# Nanobody variants against a decapod cytochrome c oxidase assembly factor 6

## The starting interface

The starting design is a 118-residue nanobody that sits against a loop and its flanking helices in cytochrome c oxidase assembly factor 6 from Decapoda. All structures and effects on binding come from computational prediction, and none is measured.

Target sequence, which may be one domain of the protein: MSFRDKGVRKACWESRDRYWACLDLPDIQRDHCLELRRLYEMACPVHWVKHFDRKRQYMEFKERIHSTPGGVPTGVALSRP

Starting nanobody: EVQLVESGGGLVQPGGSLTLSCAASGSISGSPNLAWYRQAPGKKRELVAGIIGKPFLLYADSVKGRFTISRDNAKNSVYLQMNSLRAEDTAVYYCAVPVTPGGPTYHWGQGTLVTVSS

Backbone model:
């Protein structure tokens, strides 16, 4: 992160987390989370937004694999479509 | 293992008010998301209101200024205050919470019917 101020980093992480929480809502449409996306982009440096966007994409991919037959799931309930 | 039970639905006149409650059987105090959805006959289920992390509130455009979501962690409950009700608000209302914090799977209640009619 290009900012060394602890408060600025915390604001960035909190805005990211709120945006990710919105994206986790069932049946969510992209425009429902636009305000949170804007706040996230305003609070975080661009390089960190790119980094976190890639991290989320990877986490979503891992979650798909974990839920698919042939993975190594902890508990069967998480393998549902 | 959280079970959710919605209540407070009923028949109400246009312009009226109604408070929906969602009681959880287990603790929801650590849950980052709590939401109300609705499904009208012949329509897809849609988000009505959500509590997103601390303390961001999200509302569908169609209900902004009329509906208020809240939570009471001591009672393991989520509420939806609905004011200035319209016929288009007629639907079965569901509350939803994540099975695990940050996970993609949600617990759903069975729903409570709200009918707005003259």
């Amino acid at each position: 992160m290009s900012f060394r101020d602890k408060g600025v980093r915390k604001a960035c992480w909190e805005s990211r987390d709120r945006y990710w929480a919105c994206l986790d809502l069932p049946d969510i449409q992209r425009d429902h989370c636009l305000e949170l996306r804007r706040l996230y982009e305003m609070a975080c440096p661009v390089h960190w937004v790119k980094h976190f966007d890639r991290k989320r994409q990877y986490m979503e991919f891992k979650e798909r694999i974990h839920s698919t037959p042939g993975g190594v799931p902890t508990g069967v309930a998480l393998s549902r479509p | 293992e959280v079970q959710l039970v919605e209540s407070g639905g009923g028949l109400v006149q246009p312009g009226g008010s109604l408070t929906l409650s969602c009681a959880a059987s287990g603790s929801i105090s650590g849950s980052p998301n709590l939401a109300w959805y609705r499904q009208a006959p012949g329509k897809k289920r849609e988000l009505v209101a959500g509590i997103i992390g601390k303390p961001f509130l999200l509302y569908a455009d169609s209900v902004k200024g009329r509906f208020t979501i809240s939570r009471d962690n001591a009672k393991n409950s989520v509420y939806l205050q609905m004011n200035s009700l319209r016929a288009e608000d007629t639907a079965v209302y569901y509350c939803a919470v994540p099975v695990t914090p940050g996970g993609p799977t949600y617990h759903w209640g069975q729903g409570t019917l709200v009918t707005v009619s003259s």

Residues are numbered sequentially along each chain, without an antibody numbering scheme. The nanobody's framework holds the target loop: Tyr37 and Trp108 lie against target Pro26, Tyr37 also hydrogen bonds to that proline's backbone, and Arg45 forms a salt bridge with target Asp27. In CDR1, Asn33 rests on target Ala21 and hydrogen bonds to its backbone. In CDR2, Ile52 meets target Arg18, Ala21, Cys22 and Leu25, while Phe56 covers target Glu35 and Leu36. In CDR3, Pro104 reaches target Glu63, and Tyr106 lies over target Leu25 and Pro26.

Each variant is made from, and compared with, the best design so far, called the parent sequence.

## CDR2 and CDR3 along the target's helices and loop

The first variant has leucine in place of Phe56, which covers target Glu35 and Leu36, and glutamate in place of Gly102, which grazes target Asp24. The pair is predicted to weaken binding and is set aside. No reliable pose emerges. Loss of the ring or repulsion from target Asp24 could be responsible, but the two cannot be separated.

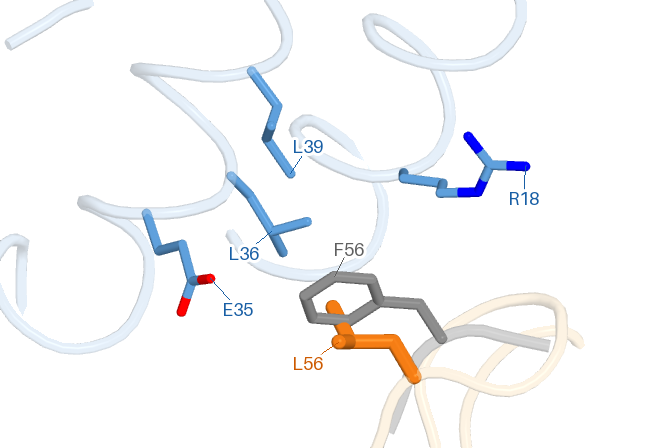
Leucine in place of Phe56, with the old side chain in gray, the new one in orange, and target Arg18, Glu35, Leu36 and Leu39 in blue. Each close-up shows one of several predicted models, with close polar atoms joined by dashes; a bond that most other predictions lack is treated as absent in the text.

Valine in place of Phe56 is combined with phenylalanine in place of Tyr106, the ring over target Leu25 and Pro26. Predicted affinity is essentially unchanged, and the parent sequence stays. Val56 keeps only target Leu36, whereas Phe106 retains both partners and adds target Asp24. Binder Asn33 also gains target Leu25. The hydroxyl at position 106 appears dispensable, although the two changes might offset each other.

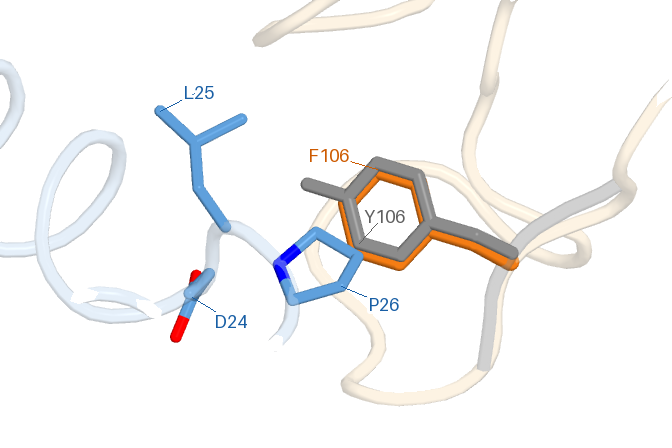
Phenylalanine in place of Tyr106, beside target Asp24, Leu25 and Pro26.

Isoleucine in place of Leu58 alters a residue in light contact with target Cys22, Leu25 and His32. The complex is predicted to be about as stable as before, and the change is not kept. Ile58 brushes the same residues plus target Ile28, and binder Phe56 gains target Leu39. Either branching pattern seems to fit here.

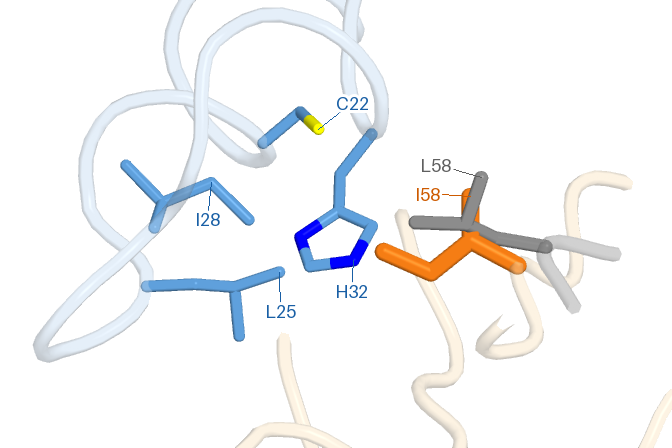
Isoleucine in place of Leu58, with target Cys22, Leu25, Ile28 and His32.

Another variant carries methionine in place of Ile52, which meets target Arg18, Ala21, Cys22 and Leu25. Predicted affinity stays about level, so isoleucine remains. Met52 exchanges target Arg18 for Leu36, and binder Phe56 and Pro104 gain target Leu39 and Asp24, respectively. Binder Asn33, however, loses its hydrogen bond and packing with target Ala21. A longer nonpolar chain appears to redistribute contacts without net benefit.

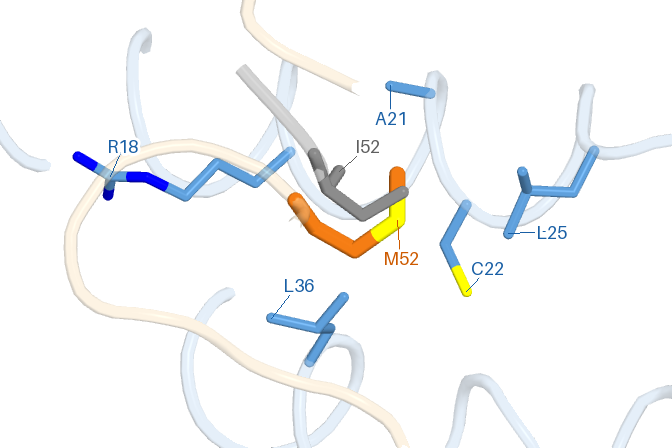
Methionine in place of Ile52, among target Arg18, Ala21, Cys22, Leu25 and Leu36.

Arginine in place of Thr100 changes a CDR3 residue with no persistent target contact. It is predicted to strengthen binding, and this variant becomes the parent sequence. The pose shifts, yet Arg100 also lacks a steady partner, so direct contacts do not explain the gain.

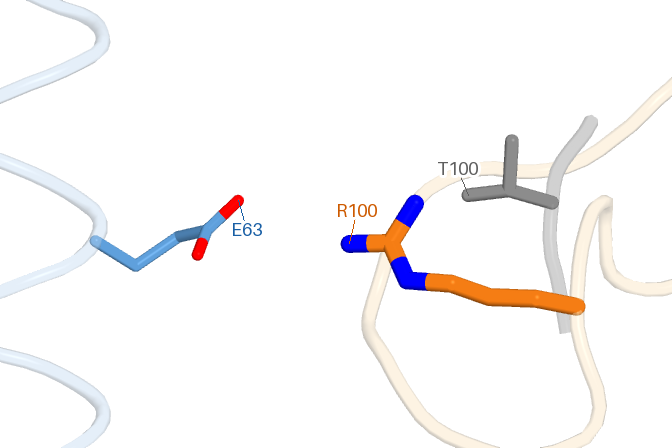
Arginine in place of Thr100, shown with target Glu63.

## The surface around target Leu25

In the new parent sequence, binder Ile52 lies against target Arg18, Leu25 and Leu36. Serine in place of Ile52 is predicted to destabilize the complex and is not retained. Ser52 only skims target Ala21, and the nanobody repositions. Its Ala35 gains target Pro26, and its Tyr37 gains packing and a backbone hydrogen bond with target Asp27. Meanwhile, binder Phe56, Tyr106 and Trp108 lose target Glu35, Leu25 and Pro26, respectively. A small polar residue probably leaves this largely nonpolar patch underfilled.

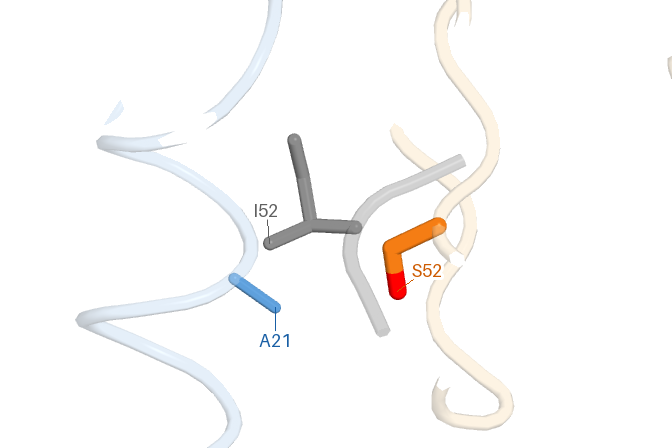
Serine in place of Ile52 near target Ala21, with the earlier binder superimposed on the new pose.

Isoleucine in place of Ala35 enlarges a CDR1 residue that just reaches target Leu25. Predicted affinity is lower, and alanine stays. Ile35 makes fuller contact with that leucine, so the contacts alone do not account for the result. The branched side chain may crowd a space better suited to a methyl group.

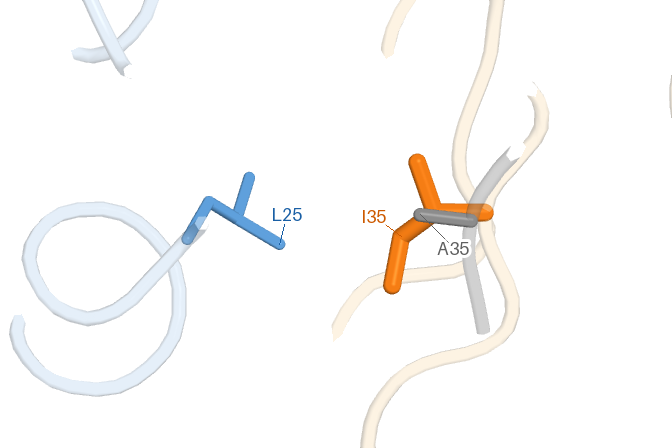
Isoleucine in place of Ala35, next to target Leu25.

Glutamate in place of Ile52 puts a charge on the residue facing target Arg18, Leu25 and Leu36. The change is predicted to weaken binding greatly and is discarded. The nanobody cannot be placed with confidence. Burying a carboxylate beside two leucines likely costs more than pairing with the arginine could return. Together with serine and methionine, this suggests that position 52 needs nonpolar bulk.

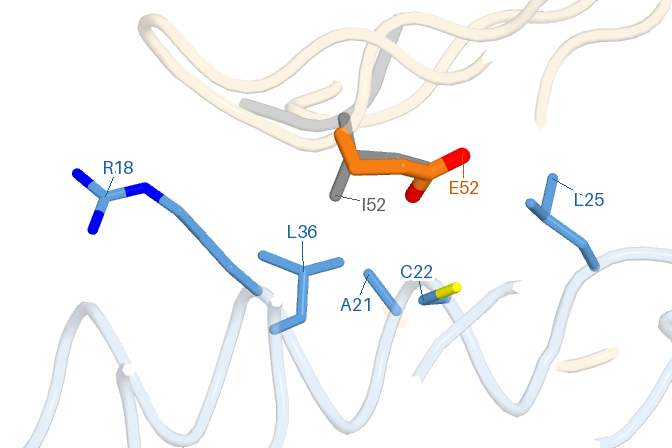
Glutamate in place of Ile52, with target Arg18, Ala21, Cys22, Leu25 and Leu36.

## CDR2 at target Glu35 and Leu36

Glutamate in place of Phe56 replaces the ring that covers target Glu35 and Leu36. Predicted affinity is much lower, and the parent sequence stands. No dependable pose is available, but a plausible explanation is that the change uncovers the leucine while bringing two negative charges together.

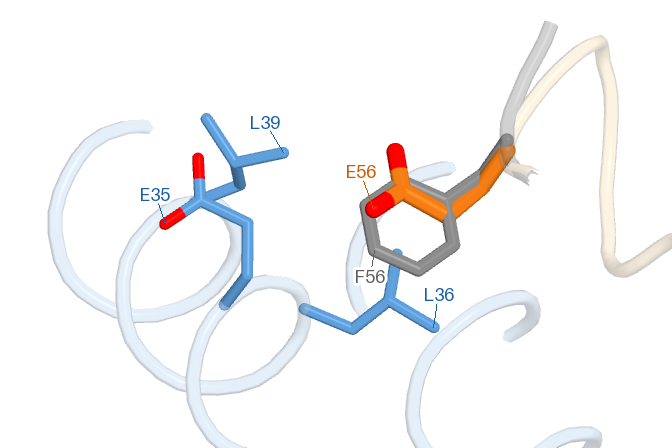
Glutamate in place of Phe56, overlaid on the earlier design's pose, with target Glu35, Leu36 and Leu39.

Aspartate in place of Phe56 replaces the same ring, this time alongside tyrosine in place of Gly103, whose backbone hydrogen bonds to target Asp24. The combination is predicted to destabilize the complex and is dropped. Asp56 leaves target Glu35 and Leu36 for a salt bridge with target Arg18, while Tyr103 has no lasting contact. Binder Ile52 loses target Arg18 and gains Ala21 and Cys22. The new ion pair apparently fails to repay the combined loss of ring packing and the hydrogen bond.

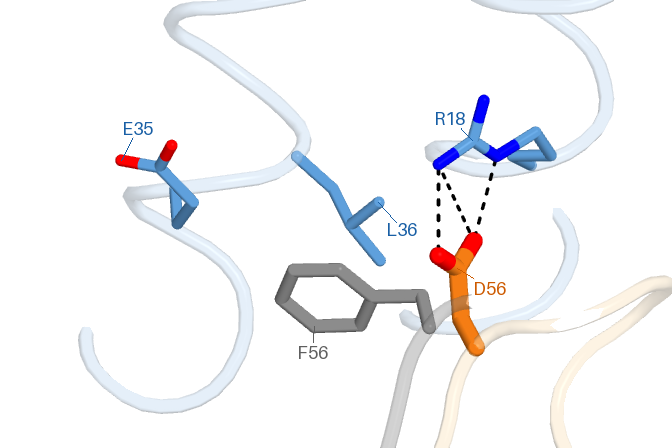
Aspartate in place of Phe56, with target Arg18, Glu35 and Leu36.

## CDR3 over target Leu25 and Pro26

One variant has histidine in place of Pro104, now in glancing contact with target Asp24, and isoleucine in place of Tyr106, which spans target Leu25 and Pro26. It is predicted to weaken binding and is not adopted. In a shifted pose, His104 brushes target Glu63, Ile106 keeps only target Pro26, and binder Ile52 gains target Ala21. Reduced coverage of target Leu25 may contribute, though this pair does not isolate it.

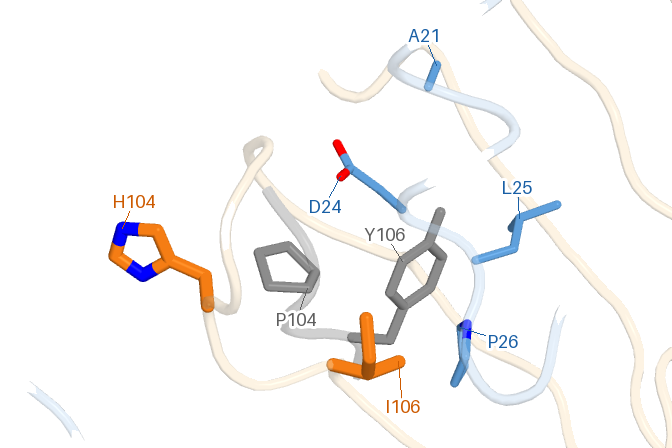
Isoleucine in place of Tyr106 and histidine in place of Pro104, with target Ala21, Asp24, Leu25 and Pro26.

Leucine in place of Phe56 and serine in place of Tyr106 together alter the contacts with target Glu35 and Leu36 and with target Leu25 and Pro26. Predicted affinity is far lower, and neither change is kept. No well-defined pose results. Removing rings from both patches probably leaves too little packing to hold the nanobody in position.

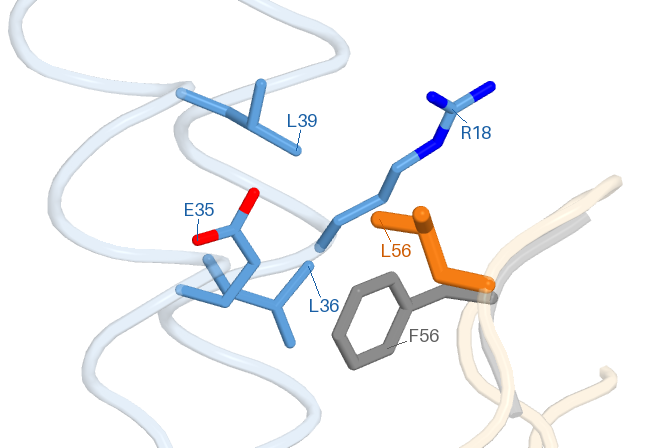
Leucine in place of Phe56, near target Arg18, Glu35, Leu36 and Leu39.

Lysine in place of Gly103, the backbone partner of target Asp24, accompanies leucine in place of Tyr106 over target Leu25 and Pro26. These changes are predicted to destabilize the complex severely and are rejected. The binding geometry is uncertain. CDR3 may depend on the flexibility of glycine, the flat face of the ring, or both.

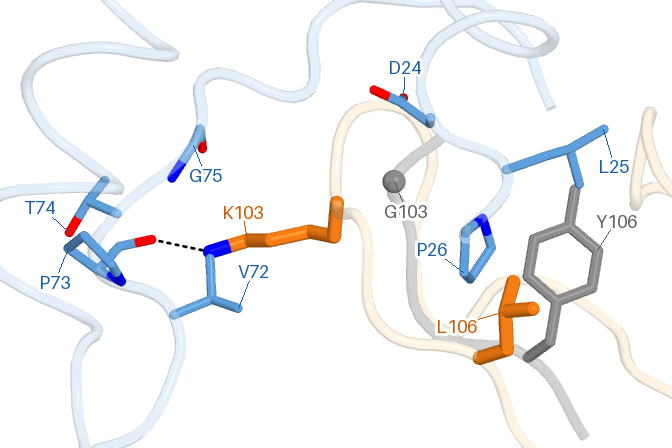
Leucine in place of Tyr106 and lysine in place of Gly103, with target Asp24 to Pro26 and Val72 to Gly75.

Isoleucine in place of Tyr106 is also made alone, at the same contact with target Leu25 and Pro26. Predicted affinity is lower, so tyrosine remains. The pose moves, and Ile106 again holds only the proline. Binder Ile52 gains target Ala21, while binder Arg100 forms a salt bridge with target Asp24 but also approaches the like charge of target Arg56. This change therefore carries a cost without His104. Given the earlier tolerance of phenylalanine, an aromatic ring seems best suited to spanning both loop residues.

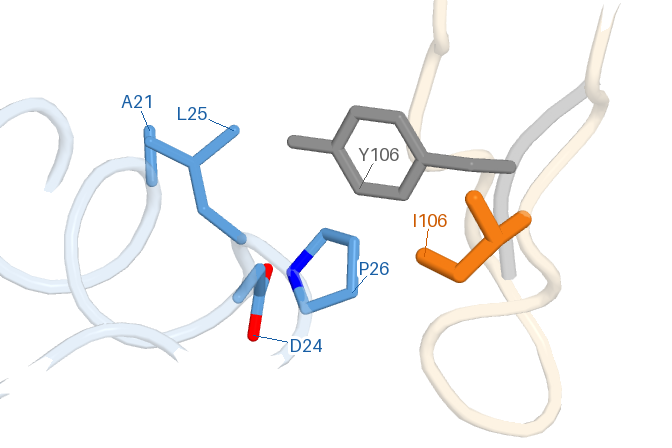
Isoleucine in place of Tyr106, with target Ala21, Asp24, Leu25 and Pro26.

## CDR1, CDR2 and the interface rim

Valine in place of Asn33, which hydrogen bonds to the backbone of target Ala21, is paired with tyrosine in place of Phe56, over target Glu35 and Leu36. The pair is predicted to stabilize the complex, and both changes join Arg100 in the parent sequence. Val33 gives up the hydrogen bond and lightly contacts target Ala21 and Leu25. Tyr56 keeps both of the ring's partners, and binder Ile52 trades target Leu25 for Cys22. Preserved aromatic packing with a less polar residue at position 33 may suit this surface, but neither change can be credited alone.

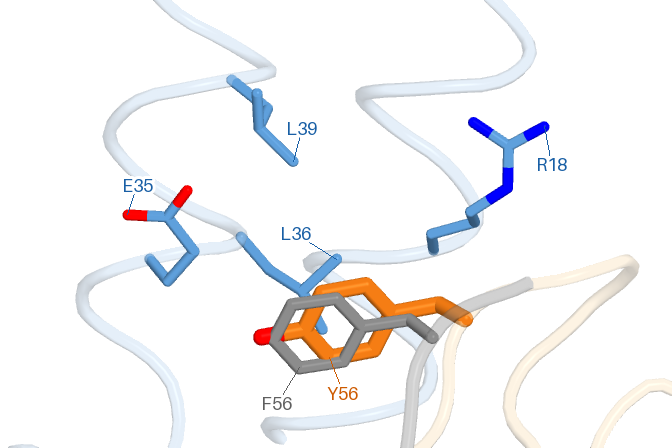
Tyrosine in place of Phe56, with target Arg18, Glu35, Leu36 and Leu39.

The next variant has leucine in place of Tyr56, on target Glu35 and Leu36, and isoleucine in place of Leu58, which skims target Cys22, Leu25 and His32. It is predicted to weaken binding and is set aside. Leu56 retains only target Leu36, Ile58 grazes only target Leu25, and binder Pro104 loses target Glu63. Since Ile58 alone is neutral in the starting design, loss of the ring is the likelier cause.

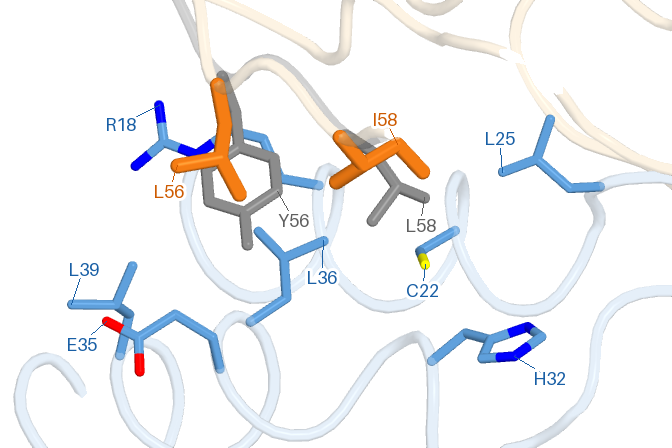
Leucine in place of Tyr56 and isoleucine in place of Leu58, with target Arg18, Cys22, Leu25, His32, Glu35, Leu36 and Leu39.

Isoleucine in place of Ser31 and aspartate in place of Pro55 change two residues without consistent target contacts. Predicted affinity is higher, and both enter the parent sequence. Neither new residue engages the target steadily, and binder Pro104 loses its packing with target Glu63, so the contacts leave the gain unexplained. An indirect effect on the shape of CDR1 or CDR2 is possible.

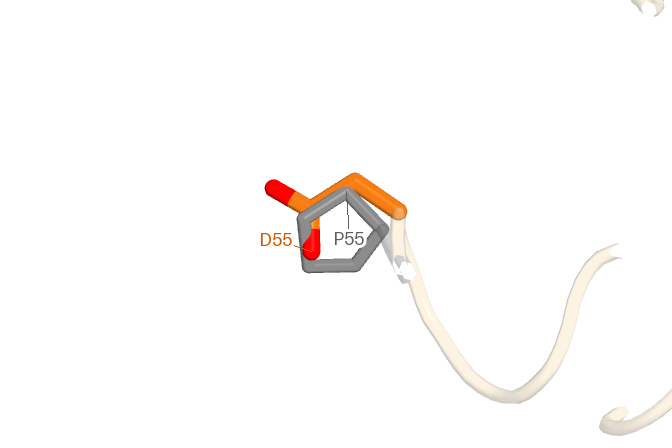
Aspartate in place of Pro55, with no target residue near enough to be drawn.

Glycine in place of Leu58 removes the side chain that brushes target Cys22, Leu25 and His32. This is predicted to weaken binding sharply, and leucine is retained. Gly58 has no stable contact, the pose shifts, and binder Val33 settles against target Leu25. Although its contacts are light, a bulky residue at position 58 may support CDR2, and glycine could also loosen the backbone.

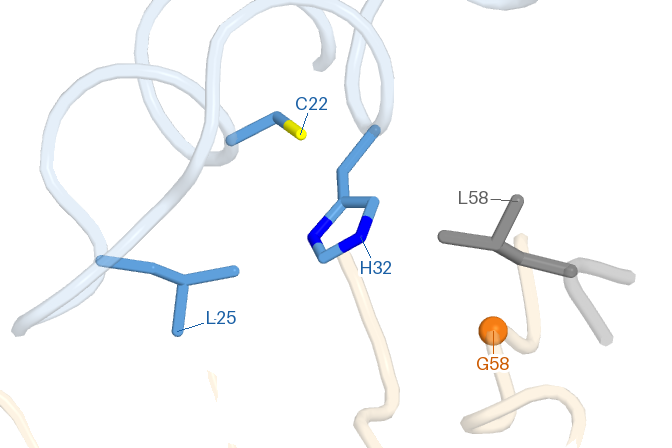
Glycine in place of Leu58, with target Cys22, Leu25 and His32.

Valine in place of Thr105 alters a CDR3 residue with no regular target partner. Predicted affinity is about the same, and the parent sequence is kept. Val105 likewise makes no steady contact, which may be why exchanging a hydroxyl for a methyl group matters little.

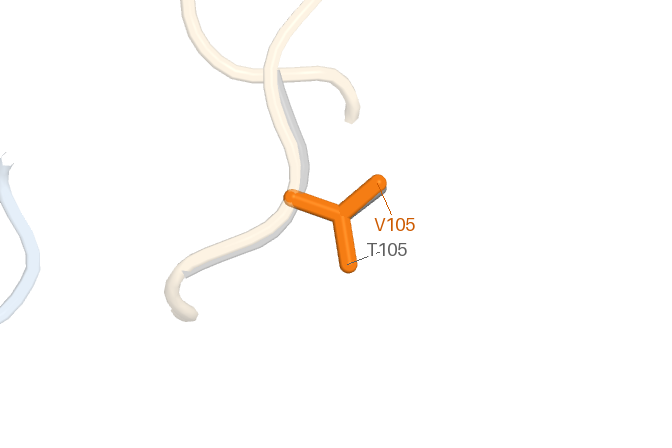
Valine in place of Thr105, with no target residue within drawing distance.

## The complete interface

The best design overall carries Ile31, Val33, Asp55, Tyr56 and Arg100. Its predicted affinity is much higher than that of the starting design, and its interface is modelled with confidence.

Final nanobody: EVQLVESGGGLVQPGGSLTLSCAASGSISGIPVLAWYRQAPGKKRELVAGIIGKDYLLYADSVKGRFTISRDNAKNSVYLQMNSLRAEDTAVYYCAVPVRPGGPTYHWGQGTLVTVSS

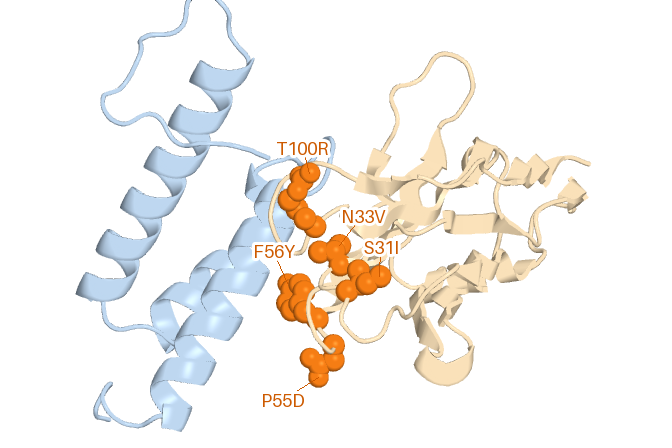
The whole final complex, with the target in pale blue, the binder in pale orange, and side chains that differ from the start as orange spheres.

The predictions favor a binder that encloses the target loop around Leu25 and Pro26. In the framework, Tyr37 and Trp108 hold target Pro26, with Tyr37 hydrogen bonding to its backbone, while Leu47 meets target Leu25 and Arg45 pairs with target Asp27. These four positions are never varied, so their importance is inferred from contacts alone. CDR3 fares best with an aromatic ring at position 106 and with Gly103 bonded to target Asp24, although that glycine is changed only in combination.

Against the target's helices, the predictions favor a sizeable nonpolar residue at binder position 52, an aromatic ring at 56, and leucine or a similar side chain at 58. Valine at 56 is tolerated in one pairing, so the ring is a preference. Alanine is favored over isoleucine at binder position 35, and the hydrogen bond from position 33 appears dispensable. Binder Arg100 and the Ile31 and Asp55 pair help without steady contacts. The changes to avoid, by these predictions, are acidic residues at 52 or 56, serine at 52, glycine at 58, added bulk at 35, and loss of the ring at 106.